# Substitutions in a nanobody designed against GD24071

The target was GD24071, from Cyclorrhapha.

Target sequence: MQNASQNYFQRLKRRMTRLFVTTRWDDTIKRLMGTIERLGGYTCKFGDDGVVTVSTVDRNKLRLVFKAHIIEMDGKILVDCRLSKGCGLEFKRRFIKIKNALEDIVLKGPTTWPIAIATNSVP

Starting nanobody (the binder, numbered sequentially along its chain): QVQLVESGGGLVQPGGSLRLSCAASGFTLDRYSMGWFRQDPGKEREFVAALLSVIDYRAYADSVKGRFTISRDNAKNTLYLQMNNPKPEDTAVYYCARPRHSGFSKKAERFAYWGQGTQVTVSS

Co-folded model of the target and the binder:
């Protein structure tokens, strides 16, 4: 299970930690942070840079930190989660739970939305 | 039709208090991040405070932390800056501002709509 599945999961994490959503930027921030708080076991903070920092301790008592960037791109809102510290497999498991809890606002479609327009700047 | 009108400026003694108001029209305050900035003659606008209403997030310039408080009254569609224990270096024209689009920033160039400003003078 772990050997072949681990390589598969590693390839998926580079593409699966981005979500396009149907909600406005402000509603997306509120919804994301509220969802993470309801799931429990996280410290979730919004910073002056407009980035949501999420931290927890995994099953092996190791720190896990990831950051969510919420970016307006071509009339849609992108939630781009990036691992900052910790185990990538644990990050993917946590991301999947968060994504499932946000399912009602997630756009179903291609993951190849216009990348040339995506920037680090908030619109 | 977006308008911001500041009021409440004037002369204040060091250690006193003053509350600035920013009446907004043409939009609802709770849907946008709002900012207070200030400007001395001949200088660029300096960030003072910002409020992101949806998560009740407040940011302040280091020079005003613990002394100034940003708040809002949604029923009056009005943003406030409570200035406690003002210092002479707080003397400036104070502006409230709204960005053109959604987002959060402390940088003046990210804001598109500005009021006319209200003068605050802190006597020595």
């Amino acid at each position: 299970m772990q050997n072949a599945s681990q390589n598969y999961f590693q390839r998926l994490k580079r593409r699966m930690t981005r979500l396009f959503v149907t909600t406005r930027w402000d509603d997306t921030i509120k919804r994301l942070m509220g969802t993470i708080e309801r799931l429990g076991g996280y410290t979730c903070k919004f910073g002056d840079d407009g980035v949501v920092t999420v931290s927890t301790v995994d099953r092996n008592k190791l720190r896990l930190v990831f950051k969510a960037h919420i970016i307006e791109m071509d009339g849609k809102i992108l939630v781009d989660c990036r691992l900052s510290k910790g185990c990538g497999l644990e990050f993917k498991r946590r991301f999947i739970k968060i994504k499932n809890a946000l399912e009602d606002i997630v756009l179903k479609g291609p993951t190849t939305w216009p990348i040339a327009i995506a920037t680090n700047s908030v619109p | 039709q977006v308008q911001l009108v500041e009021s409440g400026g004037g002369l204040v003694q060091p250690g006193g208090s003053l509350r600035l108001s920013c009446a907004a029209s043409g939009f609802t305050l709770d849907r946008y991040s709002m900012g207070w900035f200030r400007q001395d003659p001949g200088k660029e606008r300096e960030f003072v405070a910002a409020l992101l209403s949806v998560i009740d997030y407040r940011a302040y310039a280091d020079s005003v932390k613990g002394r100034f408080t940003i708040s809002r009254d949604n029923a009056k569609n009005t943003l406030y800056l409570q200035m406690n224990n003002p210092k002479p270096e707080d003397t400036a024209v104070y502006y409230c501002a709204r960005p053109r689009h959604s987002g959060f920033s402390k940088k003046a160039e990210r804001f598109a709509y500005w009021g006319q400003g209200t003068q605050v003078t802190v006597s020595s």

Every structure and outcome below was computed, and none was confirmed by experiment.

## 1. R31I/Y57W

Relative to the starting design, which served as the first template, R31I/Y57W was likely very detrimental to binding. In the template, binder R31 in CDR1 formed salt bridges with target D26 and D27. It also lay against target R24, despite their like charges, and hydrogen-bonded to its backbone. Binder Y57 in CDR2 rested on target F46 and G47 and hydrogen-bonded to both the side chain and backbone of D48.

The mutant could not be placed reliably on the target. Isoleucine has no charge to offer the aspartates, and tryptophan is bulkier than tyrosine and lacks its hydroxyl, so either substitution could have been responsible. Neither was kept.

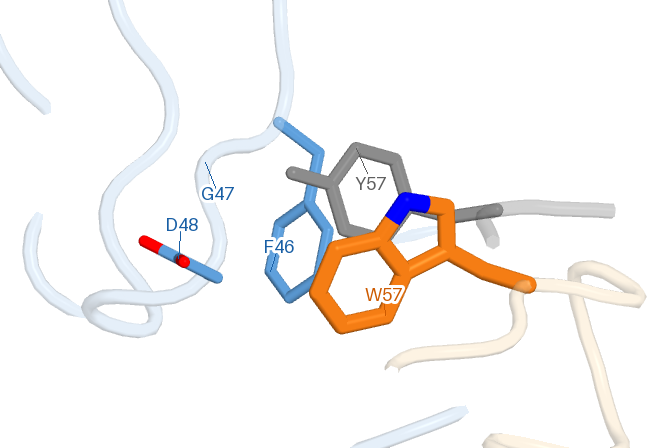
Y57W near target F46, G47 and D48, with the old side chain in gray, the new one in orange and target residues in blue. Only one of the repeated predictions is pictured each time, with dashes for its possible hydrogen bonds; the text counts only contacts that most of the models share.

## 2. Y32Q

The Y32Q mutant probably bound the target less well than the template. Binder Y32 in CDR1 had only grazed target R24, and glutamine made no lasting contact. Elsewhere, binder R31 lost its packing on target R24 and its salt bridge with D26, and binder I55 lost contact with target M33. The aromatic ring may therefore have mattered mainly as a support for neighbouring residues. Y32 was retained.

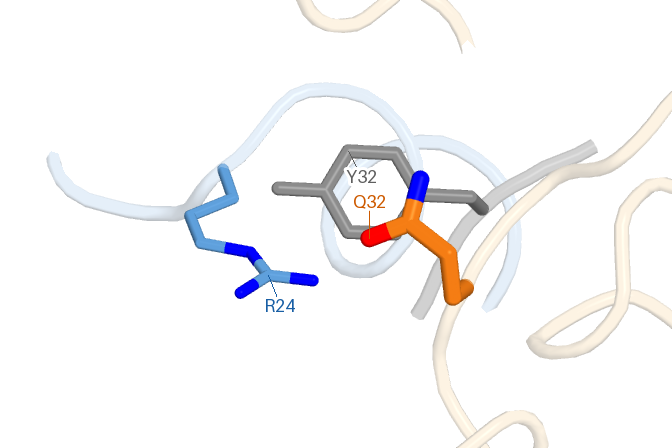
Y32Q beside target R24.

## 3. S102T

The S102T substitution reduced predicted affinity for the target. Binder S102 in CDR3 had packed against target W25. Threonine preserved that contact and added a hydrogen bond to target E72, but binder R31 no longer packed on target R24. The extra methyl group may have shifted the fit enough to outweigh the new bond. The template was unchanged.

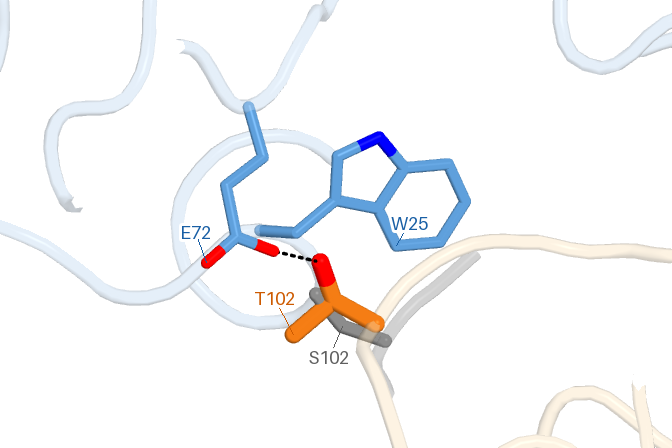
S102T with target W25 and E72.

## 4. Y57V

Given Y57V, the binder was expected to bind far worse, and no dependable arrangement of the complex emerged. Valine is hydrophobic but short, with neither a ring to lay over target F46 and G47 nor a hydroxyl to offer D48. Losing both functions of the tyrosine plausibly explained the size of the effect. Y57 stayed.

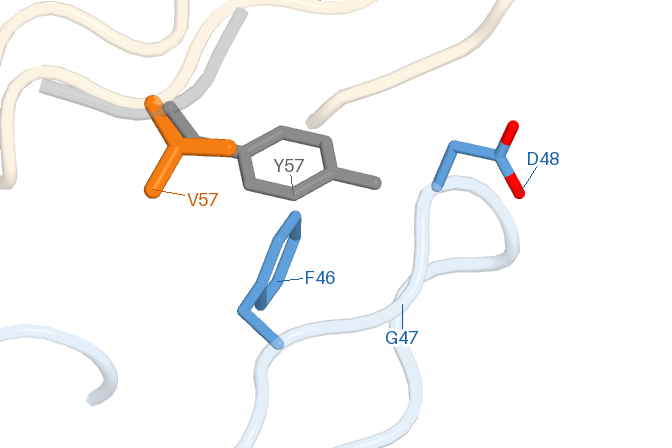
Y57V with target F46, G47 and D48.

## 5. V54H

Against the template, V54H was predicted to leave a much poorer binder. Binder V54 in CDR2 had nestled against D26 and K30 on a target helix. Although both residues are charged, their side-chain carbons can cradle a small nonpolar group. The mutant's position on the target was uncertain, but a larger, polar imidazole seemed a poor match for that space. It was discarded.

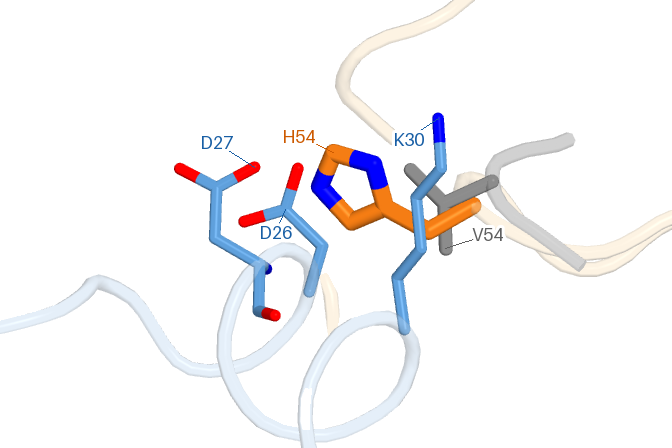
V54H laid onto the template's pose, with target D26, D27 and K30.

## 6. Y57E

Swapped into the template, Y57E severely impaired modelled binding and gave no trustworthy complex. Glutamate removed the ring that had covered target F46 and G47. It would also have brought a negative charge toward target D48, where tyrosine had supplied a hydrogen-bond donor, so repulsion may have compounded the lost packing. The substitution was dropped.

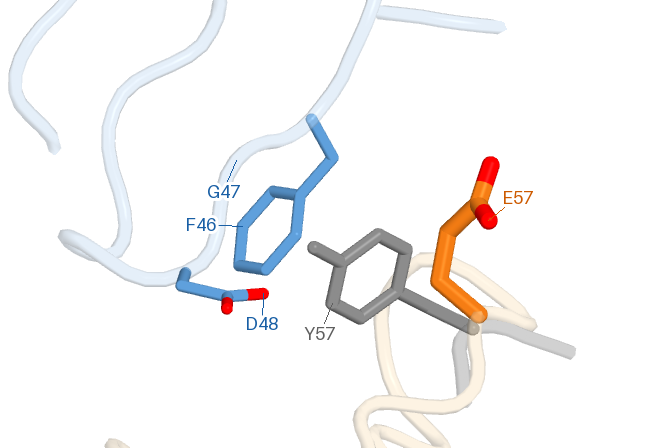
Y57E laid onto the template's pose, with target F46, G47 and D48.

## 7. S102I

S102I was likely to be strongly detrimental relative to the template. Serine had fitted against target W25, whereas the isoleucine mutant had no well-defined binding mode. Threonine and isoleucine both branch at the β-carbon, and the larger of the two, which also lacks a hydroxyl, fared worse. This suggested a cramped site suited to a small polar residue, despite the aromatic neighbour. S102 was kept.

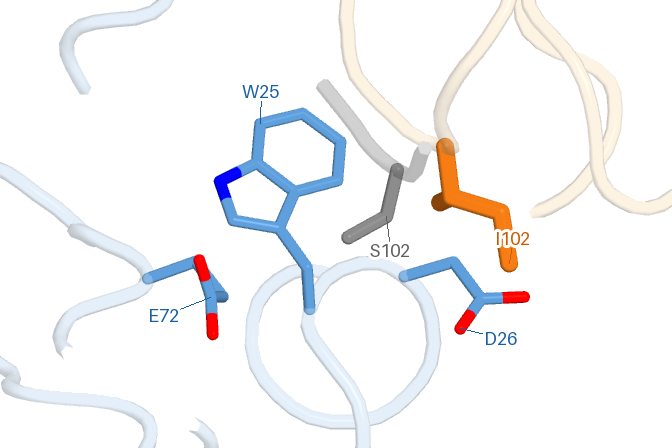
S102I among target W25, D26 and E72.

## 8. K106S

The K106S mutant probably bound far less well than the template. Binder K106 in CDR3 had lain against target D48 and formed a salt bridge with it. With serine, the complex could not be modelled with confidence. Serine lacks both the charge and the nonpolar stretch of lysine, and this mutant did not reveal which loss mattered in this template. It was not carried forward.

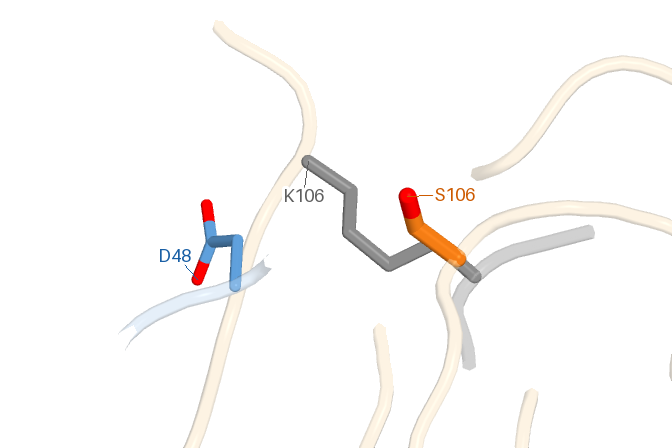
K106S next to target D48.

## 9. V54I

The V54I substitution sharply reduced predicted affinity and left the binder's placement unresolved. Isoleucine preserves the nonpolar, branched character of valine and adds only one carbon. Taken with V54H, this pointed to a tight size limit where the binder met target D26 and K30, although no clash was directly established. V54 remained.

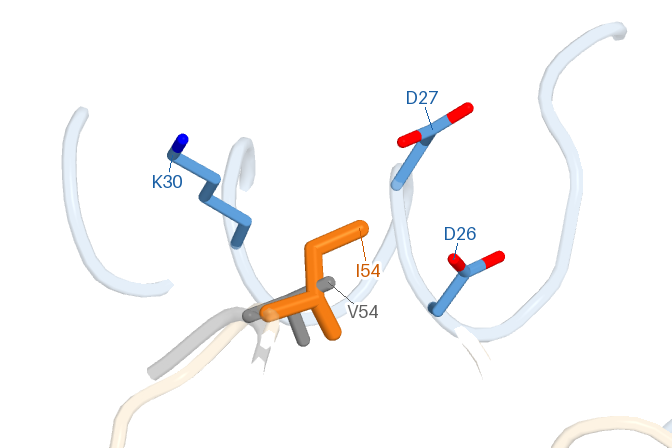
V54I laid onto the template's pose, with target D26, D27 and K30.

## 10. R110K

With R110K, the binder was expected to bind the target better. Neither arginine nor lysine at this CDR3 position made a persistent contact with the target, so the contacts did not explain the result. The positive charge was conserved, and an indirect effect on loop shape was only a possibility. The R110K mutant became the template.

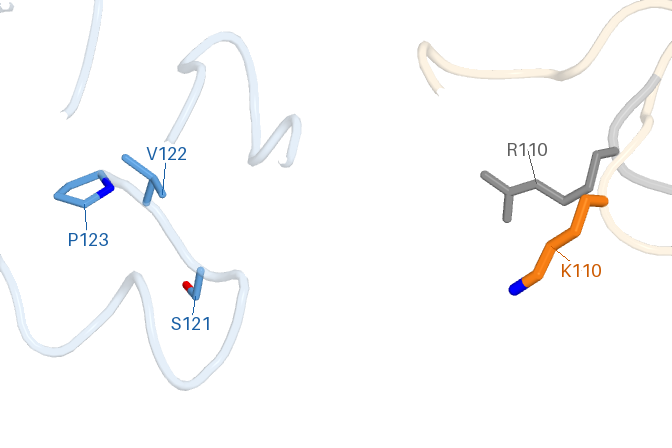
R110K shown with target S121, V122 and P123.

## 11. V54Y/I55M

V54Y/I55M was predicted to make a far poorer binder than the new template, and it yielded no credible bound structure. Binder V54 had touched target D26 and K30, while I55, also in CDR2, had filled a largely hydrophobic patch formed by target I29, K30, M33 and F46. Tyrosine at 54 probably exceeded the available room, and flexible methionine may have filled the patch less snugly than isoleucine. Their effects could not be separated, and both were set aside.

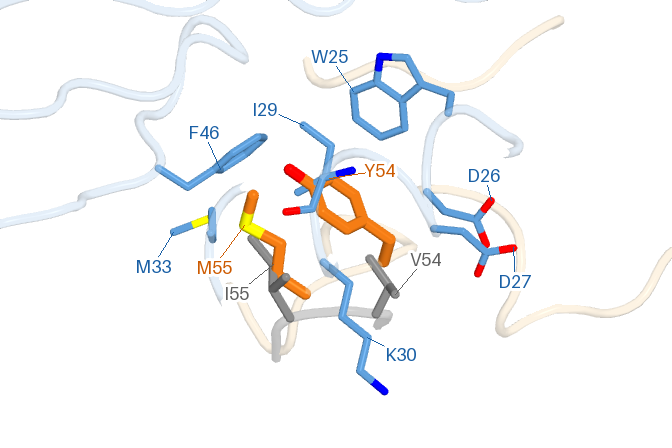
V54Y/I55M laid onto the template's pose, with target W25, D26, D27, I29, K30, M33 and F46.

## 12. F104W

Introduced into the template, F104W boosted modelled binding. Binder F104 in CDR3 had packed on target F46 and D48. Tryptophan kept the F46 contact, reached W25 and G50, and formed a hydrogen bond to the backbone of D48. The indole offers a broader face than a phenyl ring, along with an NH donor, which apparently suited two aromatic residues beside an accessible backbone. Although binder S102 lost its packing on target W25, the template now carried F104W/R110K.

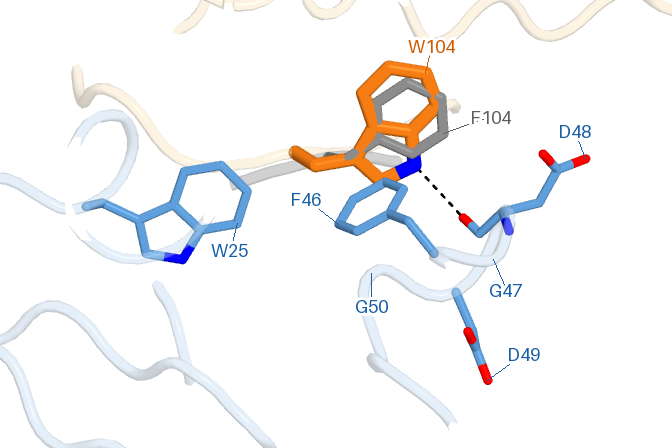
F104W with target W25, F46, G47, D48, D49 and G50.

## 13. Y57N

Relative to that template, Y57N was likely highly detrimental to binding. Asparagine still touched target F46, but the packing on G47 and both hydrogen bonds to D48 disappeared. Binder S102 regained contact with target W25, while binder R31 lost its hydrogen bond to the backbone of target R24. An amide can donate hydrogen bonds, but this one was presumably too short to span the distance that tyrosine had. Y57 was retained.

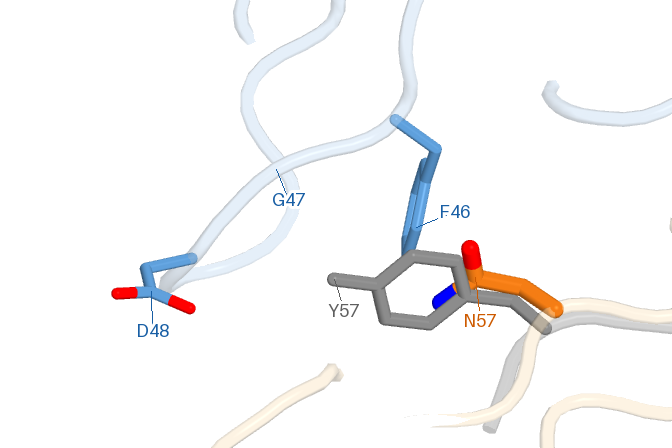
Y57N with target F46, G47 and D48.

## 14. G103D/K106V

The G103D/K106V mutant probably bound the target better than the template. In CDR3, binder G103 had only brushed target W25, whereas aspartate packed against it. Valine at 106 gave up the salt bridge and scarcely reached target D48. Binder S102 gained hydrogen bonds to the backbone of target W25 and to both the backbone and side chain of D26, while binder I55 lost contact with target I29.

Replacing a flexible glycine may have settled the loop in a shape that let S102 make these bonds, but neither substitution was tested alone. The K106 salt bridge was evidently dispensable here. The contrast with K106S could have reflected the valine, the accompanying G103D or the altered template. Both substitutions were carried forward.

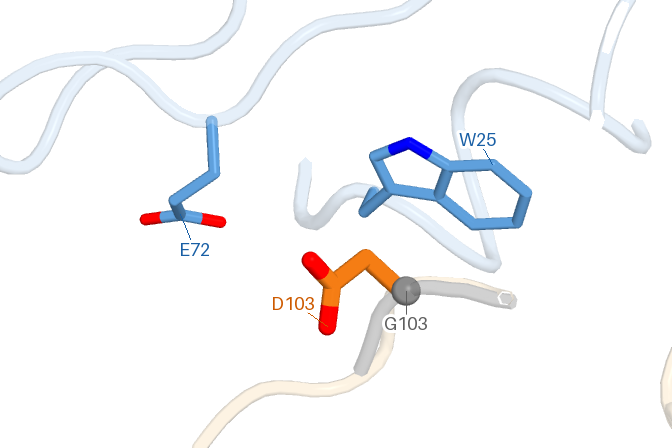
G103D with target W25 and E72.

## 15. Y32S/V54T

The Y32S/V54T pair greatly reduced predicted affinity, and no convincing complex was obtained. Serine removed the binder's aromatic ring near target R24, as glutamine had earlier. Threonine matched valine in size but would have put a hydroxyl in place of a methyl group against target D26 and K30. Lost support in CDR1, poorer nonpolar packing in CDR2, or both could have been the cause. Neither substitution was adopted.

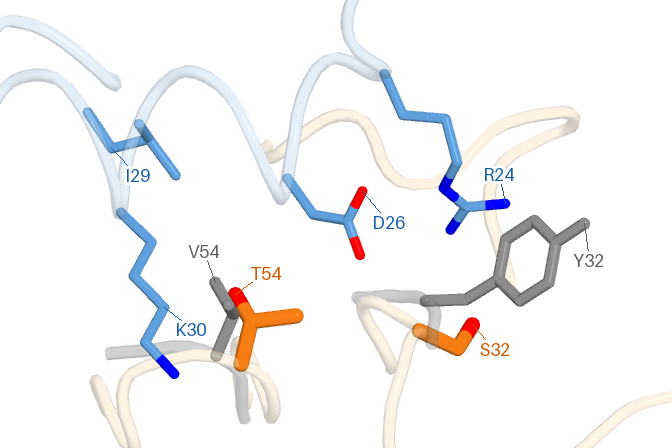
Y32S/V54T laid onto the template's pose, with target R24, D26, I29 and K30.

## 16. Y57S

Given Y57S, the binder was expected to bind much more weakly than the template, and its position on the target became unclear. Serine kept a hydroxyl but lacked the ring that had covered target F46 and G47 and held a donor within reach of D48. As with asparagine, hydrogen-bonding ability seemed insufficient without the right length and shape. The template stood.

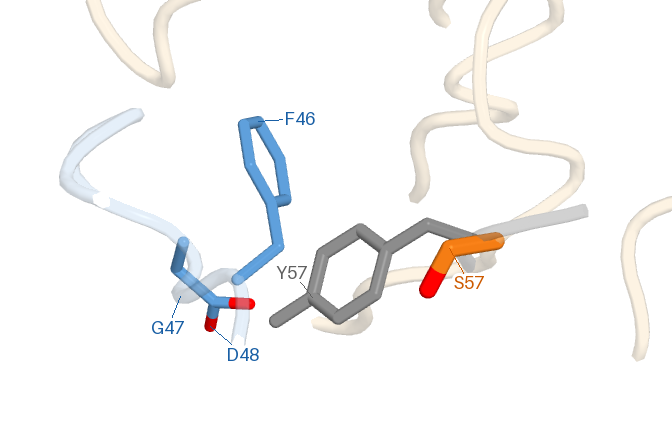
Y57S laid onto the template's pose, with target F46, G47 and D48.

## The final design

The best design carried G103D/F104W/K106V/R110K, all in CDR3. It was predicted to bind far better than the starting nanobody, with a confidently modelled interface.

Final sequence: QVQLVESGGGLVQPGGSLRLSCAASGFTLDRYSMGWFRQDPGKEREFVAALLSVIDYRAYADSVKGRFTISRDNAKNTLYLQMNNPKPEDTAVYYCARPRHSDWSVKAEKFAYWGQGTQVTVSS

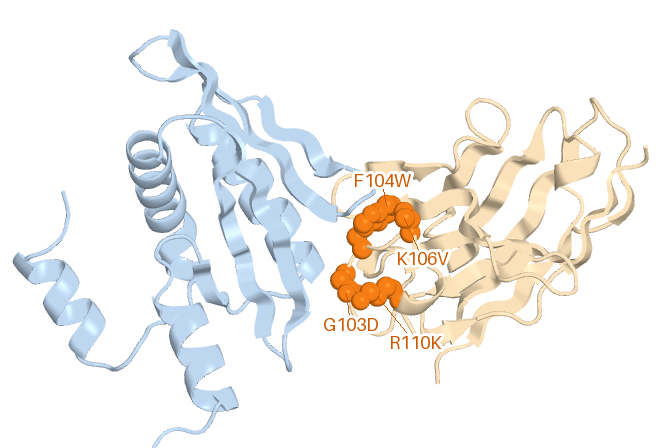
The whole final complex, with the target in pale blue, the binder in pale orange and side chains that differ from the start as orange spheres.

## What the predictions favored for this target

Along the target's helix, the predictions favored a positive residue at binder position 31, where arginine paired with D26 and D27, although it was never replaced alone. Binder Y32 appeared to support it. Position 54 suited a small nonpolar valine against target D26 and K30, while binder I55 covered target K30, M33 and F46.

The target's W25 and F46 drew hydrophobic and aromatic partners. Binder L52 and W104 each contacted both, and Y57 lay over F46 and G47. Both Y57 and W104 also hydrogen-bonded to target D48, making rings with well-placed donors the preferred chemistry there. In the rest of CDR3, a small S102 bonded to target W25 and D26, D103 packed on W25, and H101 touched E72. V106 was accepted together with D103, and lysine was preferred at 110 for reasons the contacts left open.

The predictions argued against enlarging V54, branching at 102, removing the ring at 32, and putting shorter or acidic residues at 57. They also disfavored serine at 106 in the starting design, even though a positive charge there proved unnecessary in the final one.